# Mutating an antibody Fv against an excisionase-family DNA-binding protein

Target, an Actinomycetes DNA binding domain-containing protein of the excisionase family: MERKVMLAPRWYTMAQVAELLGYSVAKVKTLVYSGELRSLKDGGNRRILPQWVDEYVERKAAEPEALELVG

Starting antibody Fv: VH: EVQLEESGPELVRPGTSVKISCKASGYTFTSYLMGWVKQRPGHGFEWIGDIYPGTGISTNNEKFRGKAILTADTSSSTAYMQLSSLTSEDSAVYFCARLDVDTGSMDYWGQGTSVTVSS VL: DIVLTQAAFSNPVTLGASASISCRSSKSLVGYDGTLLLYWYLQKPGQSPQLLIYQGSNRASGAPDRFSGSGSGTDFTLRISRVEAEDVGVYYCAQTRDDSITFGGGTKLEIK

A model of the two together, with the target as the first chain:
Amino acid sequence: MERKVMLAPRWYTMAQVAELLGYSVAKVKTLVYSGELRSLKDGGNRRILPQWVDEYVERKAAEPEALELVG
Amino acid sequence: EVQLEESGPELVRPGTSVKISCKASGYTFTSYLMGWVKQRPGHGFEWIGDIYPGTGISTNNEKFRGKAILTADTSSSTAYMQLSSLTSEDSAVYFCARLDVDTGSMDYWGQGTSVTVSS
Amino acid sequence: DIVLTQAAFSNPVTLGASASISCRSSKSLVGYDGTLLLYWYLQKPGQSPQLLIYQGSNRASGAPDRFSGSGSGTDFTLRISRVEAEDVGVYYCAQTRDDSITFGGGTKLEIK
Repeated sequence: MERKVMLAPRWYTMAQVAELLGYSVAKVKTLVYSGELRSLKDGGNRRILPQWVDEYVERKAAEPEALELVG
Repeated sequence: EVQLEESGPELVRPGTSVKISCKASGYTFTSYLMGWVKQRPGHGFEWIGDIYPGTGISTNNEKFRGKAILTADTSSSTAYMQLSSLTSEDSAVYFCARLDVDTGSMDYWGQGTSVTVSS
Repeated sequence: DIVLTQAAFSNPVTLGASASISCRSSKSLVGYDGTLLLYWYLQKPGQSPQLLIYQGSNRASGAPDRFSGSGSGTDFTLRISRVEAEDVGVYYCAQTRDDSITFGGGTKLEIK
């Protein structure tokens, strides 16, 4: 019996996160480099765990709309 | 008026290092990514990396890992790129450019810094 | 890396005529919302590059209205109507689809 192992990515690139969130890659770079989106640096690459994207989305969803009006 | 002013031309020997500056004015330096690109005749433009000056965190193109170090000094609104272990392949014009997060474009460029590595 | 391919020279054009410059991408540049992640820069002799077109077809501030961009996911065109002497230079396409930004090799605009 042959089983195909479908490998899900263990990491996202910043470009993959941009596609998932509907942001530009430059926006995601800003979030990553500011520390607002958690990442790790692996040589010359930025890696983002799927759970860190979920945590970011939860934080954004919890923000009051009044923050946009202030600034 | 956004302006990026780079440091002057460099003539250097192989095996040494050089540090290029890019002084920003006319916008909030700490809020925009600063990119660096290399231009050589016959090779076009190569993206070196970018930095967020607010934290100093950066990412380099893998081709430039170990070659280029990006830093920023927020008190002087100046970004820096240090190139190490220079060879003739590093002879080029180096540009800083601001990245716009809304469009993803390099909307303002420095005038370029010529680096010549000669033996 | 995404490879952008440009011819090194345009067909020579007379002043006042139209010119077209092509860029082909090794991968679709259609982004998260259908945005074309392709950009055009002009480098005039002795100058730094200047942004002409962003996201496929939008003119940058200060770009003359005789420049227009169009394209599909992998094939892109910069059109210059009524070419002027000041348009001489090298035109580069660039992409921001990936973490790495890459550029085409550049197309030199020639005037007969």

Binder residues carry H: or L: for the heavy or light chain, numbered sequentially along each chain rather than by an antibody scheme. Target residues have no prefix. All structures and binding outcomes here came from computational prediction, not measurement.

The site was largely helical. The heavy chain lay along A26, K29, T30, Y33 and S34, with H:D50 salt-bridged to K29, while the light chain reached M14, A15 and E19. Each mutant was built on and compared with the baseline, the best design so far.

## CDR-L3 beside M14 and A15

The first mutant, L:T96S/L:D99P, was predicted to destabilize the complex. Threonine and serine at L:96 both just grazed V25. L:D99 had hydrogen-bonded to the backbone of M14 and A15, which a proline side chain cannot do. Proline kept the M14 packing and a backbone bond to K29 and reached V25, but that apparently did not compensate. H:D50 also lost its hydrogen bond to Y33.

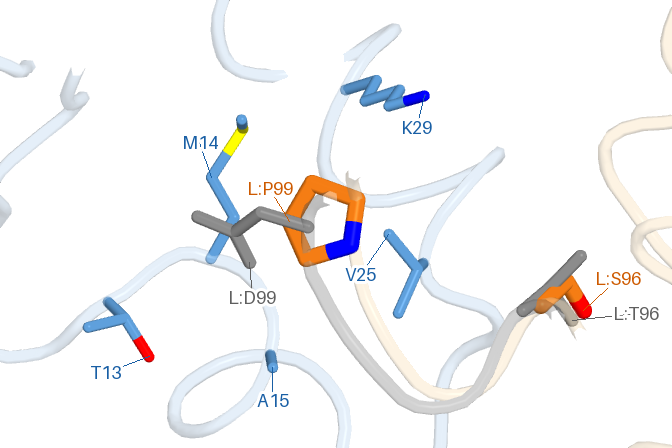
L:T96S/L:D99P near target M14, A15, V25 and K29, with old side chains gray, new ones orange and target residues blue. Only one of the repeated predictions is pictured each time, with dashes for its possible hydrogen bonds; some don't hold up in repeat predictions, and the text doesn't count them.

With L:T96L/L:D99G, computed binding went down sharply, and the mutant could not be placed reliably. Glycine removed the carboxylate that had engaged M14 and A15 and may have loosened the loop, while leucine added bulk near V25.

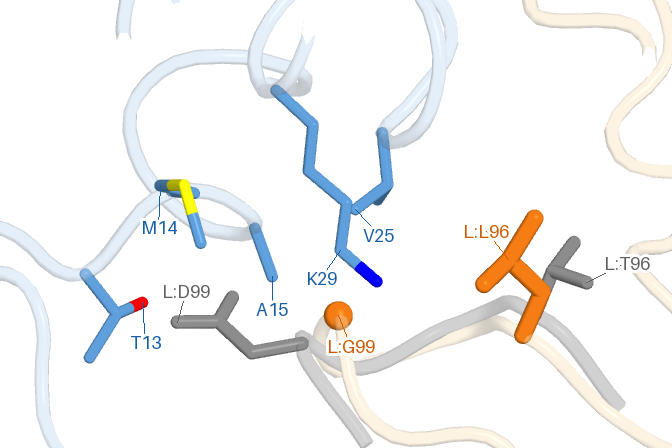
L:T96L/L:D99G overlaid on the baseline pose, near target M14, A15 and V25.

## The heavy chain along the Y33 helix

H:Y52L/H:G104N was expected to enhance affinity, and it became the baseline. Leucine in CDR-H2 covered T30, Y33 and S34, as tyrosine had. In CDR-H3, asparagine packed against A26, which glycine had hardly reached, plausibly filling a gap. H:L33 gained contact with T30, and H:T59 a backbone bond to Y33, while H:T55 traded its Y33 backbone bond and S34 contact for packing on Y33. Neither mutation could be credited alone.

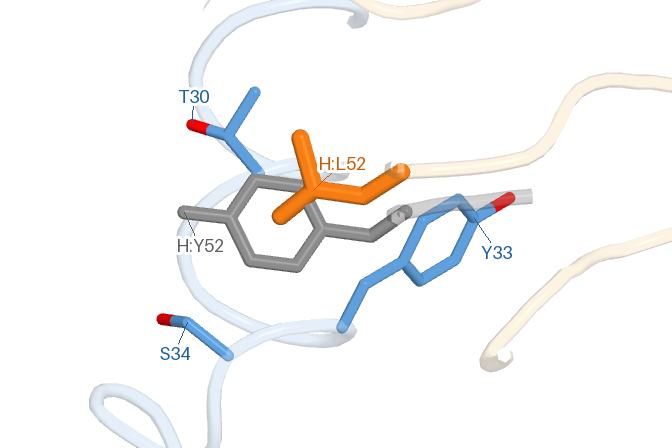
H:Y52L with target T30, Y33 and S34.

Predicted binding was essentially unchanged by H:D50E/H:S58F, so the baseline stayed. The longer glutamate preserved the K29 salt bridge and Y33 hydrogen bond and added packing on Y33. H:58 bonded to R46 through its backbone, which phenylalanine could do as well as serine. Elsewhere, new contacts from H:T55 and H:T59 came with losses that included packing on T30.

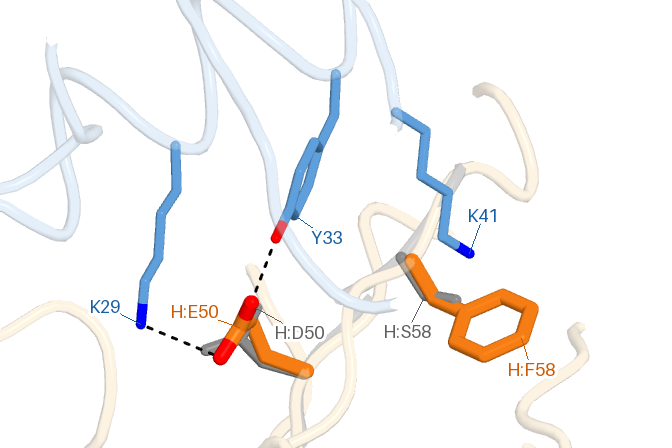
H:D50E/H:S58F with target K29, Y33 and K41.

H:L33F/H:D50L was predicted to destabilize the complex severely and yielded no dependable structure. H:L33 in CDR-H1 had rested against A26, K29, T30 and Y33, where a ring may have been too large. Leucine at H:50 could neither pair with the charge of K29 nor hydrogen-bond to Y33.

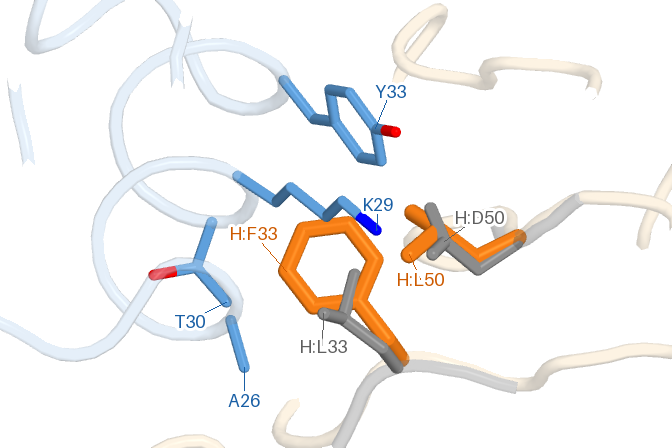
H:L33F/H:D50L superimposed on the baseline pose, with target A26, K29, T30 and Y33.

## CDR-H3 and neighboring loops around V25 and A26

Computed binding fell steeply for H:D100I/L:D99G, whose position on the target was unresolved. H:D100 had only brushed A26, so its contacts explained little. The likelier cost was again the missing L:D99 carboxylate, although isoleucine could have reshaped CDR-H3.

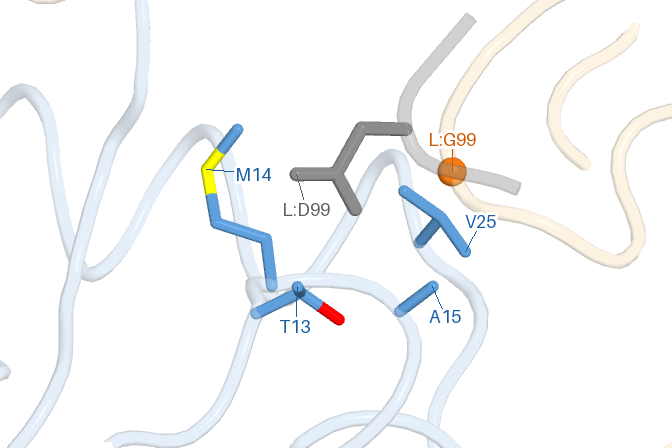
L:D99G laid onto the baseline pose, beside target T13, M14 and A15.

H:N104G/L:R97F was expected to reduce affinity. Glycine gave up the packing on A26, and H:V101 lost contact with T30. In CDR-L3, phenylalanine replaced the salt bridge to E19 with only glancing contact at A15 and V25. Either change could have accounted for the decline.

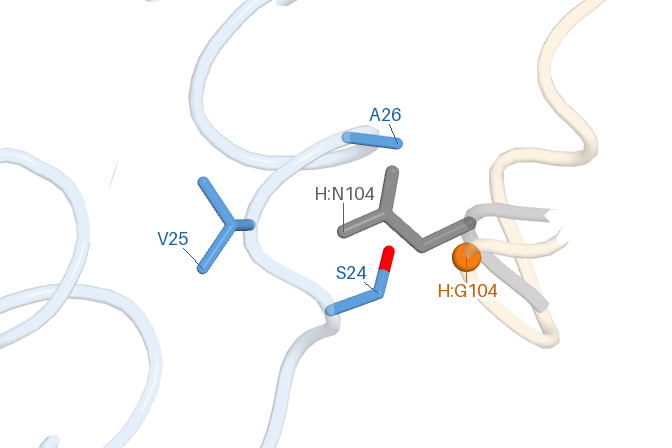
H:N104G with target S24, V25 and A26.

For H:I57Y/H:N104L, predicted binding was greatly reduced, and no trustworthy arrangement emerged. H:I57 had packed on Y33, and H:N104 on A26. A larger ring at the former or the loss of a polar amide at the latter may have spoiled the fit.

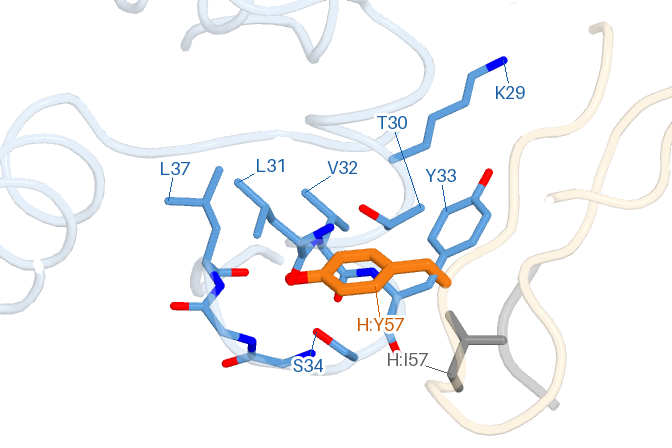
H:I57Y on the baseline pose, beside the target stretch from K29 to L37.

L:D98Y/L:D99F was predicted to destabilize the complex strongly, leaving its geometry uncertain. L:D98 had made only light contact with A15 and V25. Adjacent rings may have crowded CDR-L3, and phenylalanine could not accept the hydrogen bonds from the M14 and A15 backbone.

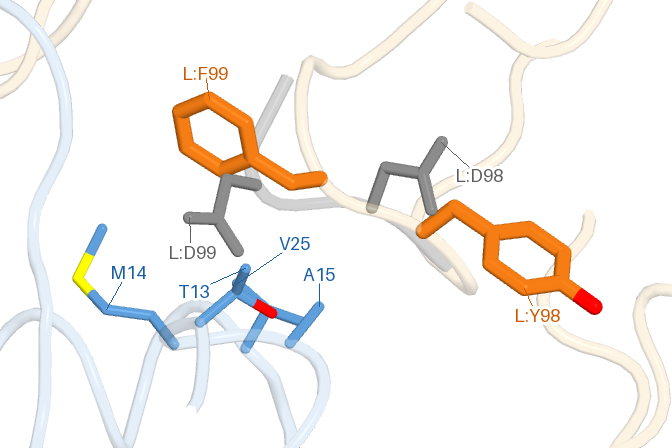
L:D98Y/L:D99F overlaid on the baseline pose, near target M14, A15 and V25.

Computed binding went down with H:L99E/H:N104G. H:L99 had no consistent target contact, and glutamate there approached K29 without forming a salt bridge, possibly leaving its charge unsatisfied. As in the earlier H:N104G mutant, packing on A26 faded and H:V101 lost T30, suggesting that asparagine helped seat CDR-H3.

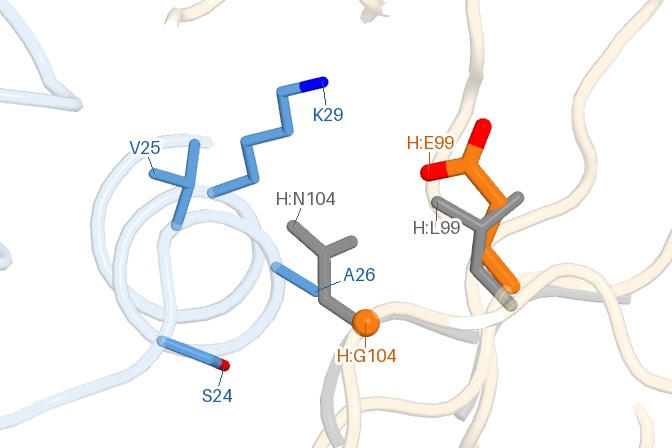
H:L99E/H:N104G with target S24, V25, A26 and K29.

## CDR-L3 and the heavy-chain contacts around K29

L:D98L/L:D99Y was expected to reduce affinity greatly, and its binding mode could not be established. Both aspartates gave way to larger, neutral residues. Tyrosine can hydrogen-bond, but its hydroxyl probably lay too far out to replace the short carboxylate at M14 and A15.

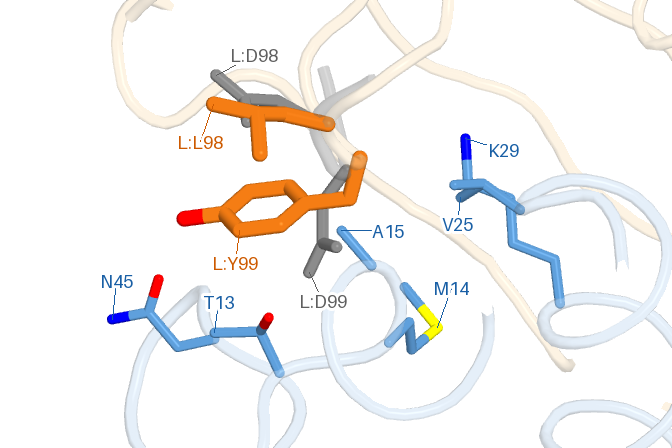
L:D98L/L:D99Y placed on the baseline pose, near target M14, A15, V25 and K29.

Predicted binding dropped far below the baseline for L:T96I/L:D99H, again without a credible model of the complex. Isoleucine enlarged a residue that had scarcely met V25. Histidine is polar, but lacks aspartate's shape and negative charge, so it probably suited the backbone NH groups of M14 and A15 poorly.

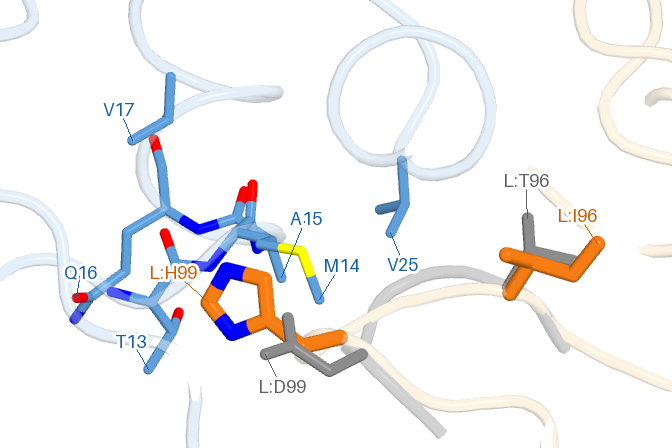
L:T96I/L:D99H superimposed on the baseline pose, with target T13 through V17 and V25.

H:L33A/L:R97G was predicted to destabilize the complex heavily, and no clear placement was found. Alanine was probably too short to span the helix face from A26 to Y33, and glycine removed the charged partner of E19.

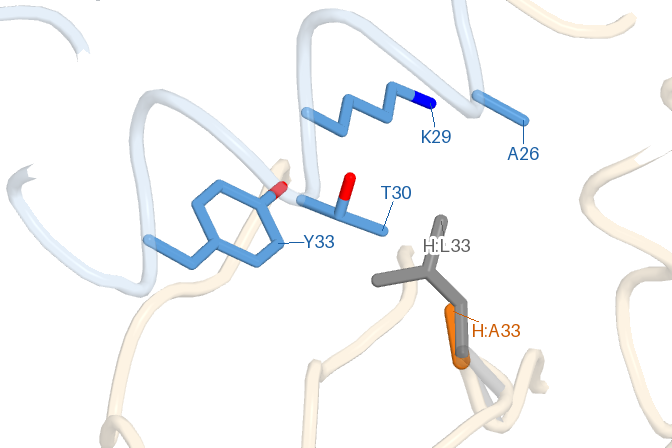
H:L33A laid onto the baseline pose, with target A26, K29, T30 and Y33.

With H:D50N/H:D100Y, computed binding went down a long way and the orientation was indeterminate. Asparagine kept the size of H:D50 but not the charge that paired with K29. This hinted that charge mattered, although the bulky tyrosine near A26 could equally have been responsible.

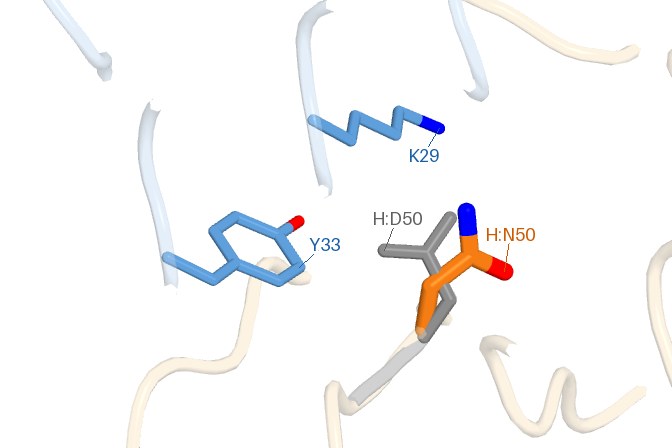
H:D50N on the baseline pose, with target K29 and Y33.

A large loss of affinity was expected for H:N104F/L:D98N, which also lacked a reliable pose. Phenylalanine may have overfilled the space where asparagine met A26. The slight contacts of L:D98 offered no explanation, though removing its charge could have contributed.

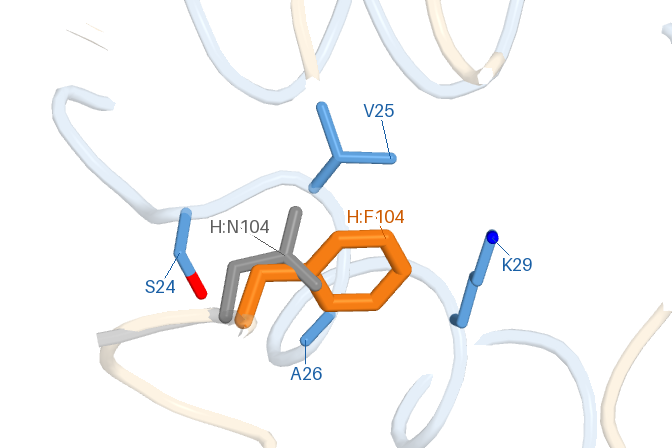
H:N104F overlaid on the baseline pose, near target S24, V25, A26 and K29.

## CDR-H2 and the light-chain loops

H:L52Y/L:G31D was predicted to stabilize the complex, and both mutations were carried into the baseline. In CDR-L1, glycine had made no lasting contact, whereas aspartate packed on S24 and hydrogen-bonded to the V25 backbone. Carboxylates often suit the free NH groups at the start of a helix, which may explain this fit.

The restored H:Y52 packed on Y33 and S34 but not T30. H:T55 regained its Y33 backbone bond and S34 contact, and H:D50 packed on Y33, while H:L33 lost A26, K29 and T30. With so much shifting, the gain could not be assigned to one mutation.

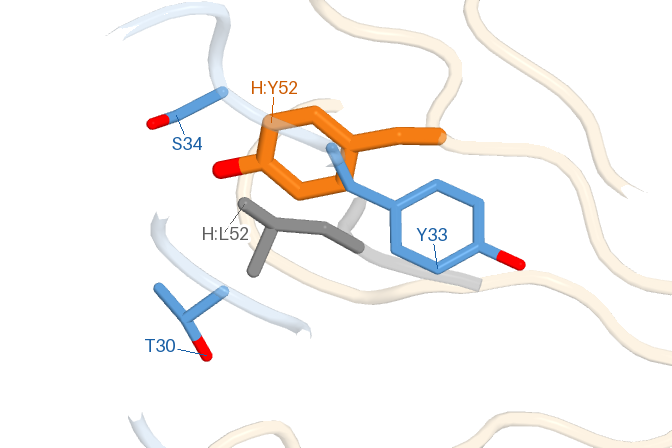
H:L52Y with target T30, Y33 and S34.

Predicted binding was much reduced by H:I57V/L:D99E, which could not be positioned with confidence. Valine shortened a side chain that had packed on Y33 and R46. Glutamate kept the charge of L:D99, but its extra length may have misaligned it with the M14 and A15 backbone.

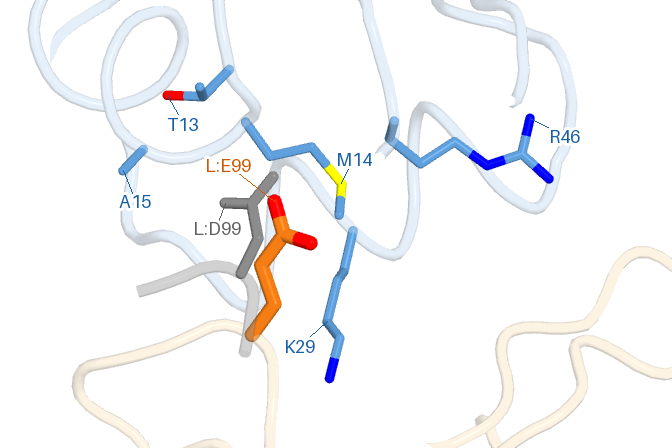
L:D99E with target T13, M14, A15, K29 and R46.

H:N104G/L:D99E was expected to reduce affinity sharply. Glutamate still packed on M14, but left T13 and the M14 and A15 backbone, instead bonding to the R46 backbone and forming a salt bridge with R47. Glycine lost A26, H:V101 exchanged its backbone bond to T30 for packing, and L:L37 lost V25. The new salt bridge apparently could not offset these losses.

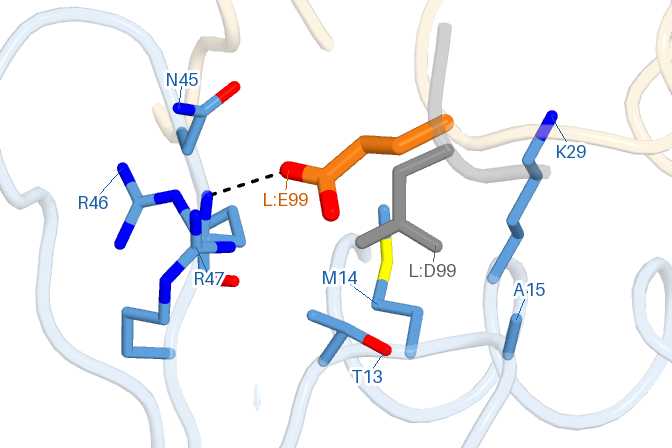
L:D99E with target M14, A15, N45, R46 and R47.

## The whole interface

The best design was the baseline established by H:L52Y/L:G31D. It differed from the start only by H:G104N/L:G31D, yet its predicted binding was greatly improved. Its interface was modelled with moderate confidence.

Final Fv: VH: EVQLEESGPELVRPGTSVKISCKASGYTFTSYLMGWVKQRPGHGFEWIGDIYPGTGISTNNEKFRGKAILTADTSSSTAYMQLSSLTSEDSAVYFCARLDVDTNSMDYWGQGTSVTVSS VL: DIVLTQAAFSNPVTLGASASISCRSSKSLVDYDGTLLLYWYLQKPGQSPQLLIYQGSNRASGAPDRFSGSGSGTDFTLRISRVEAEDVGVYYCAQTRDDSITFGGGTKLEIK

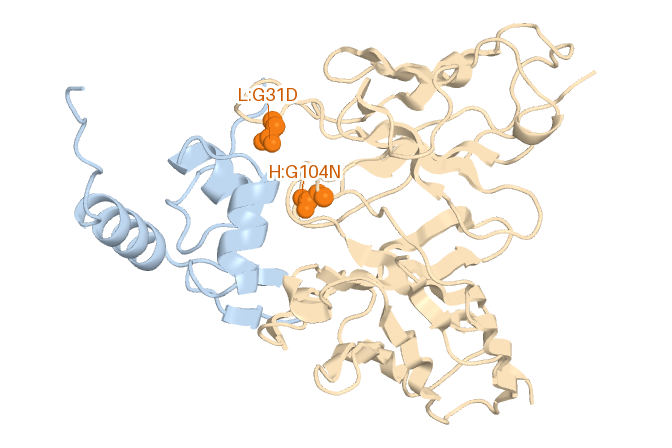
The final complex, with the target pale blue, the binder pale orange and side chains that differ from the start as orange spheres.

The predictions favored a binder that surrounded Y33 with hydrophobic and aromatic packing from H:L33, H:Y52 and H:I57, plus hydrogen bonds from H:T55 and H:T59. Leucine also made the helix contacts at H:52. Nearby, the polar H:S58, H:N60 and H:E62 engaged K41 and the G44–R46 stretch.

They also favored short polar side chains at the edges: asparagine at H:104 against A26, aspartate at L:31 against S24 and the V25 backbone, and aspartate at L:99 against the M14 and A15 backbone. Every mutant that replaced L:D99, even with glutamate, had lower predicted binding, though each carried a second mutation. Keeping an acid at H:50 and arginine at L:97 was favored too, although their original salt bridges were not among the final contacts.

The changes to avoid, on this paired and computed evidence, were bulky residues at L:96, L:98 or L:99, a glycine or large hydrophobe at H:104, and resizing H:L33 or H:I57.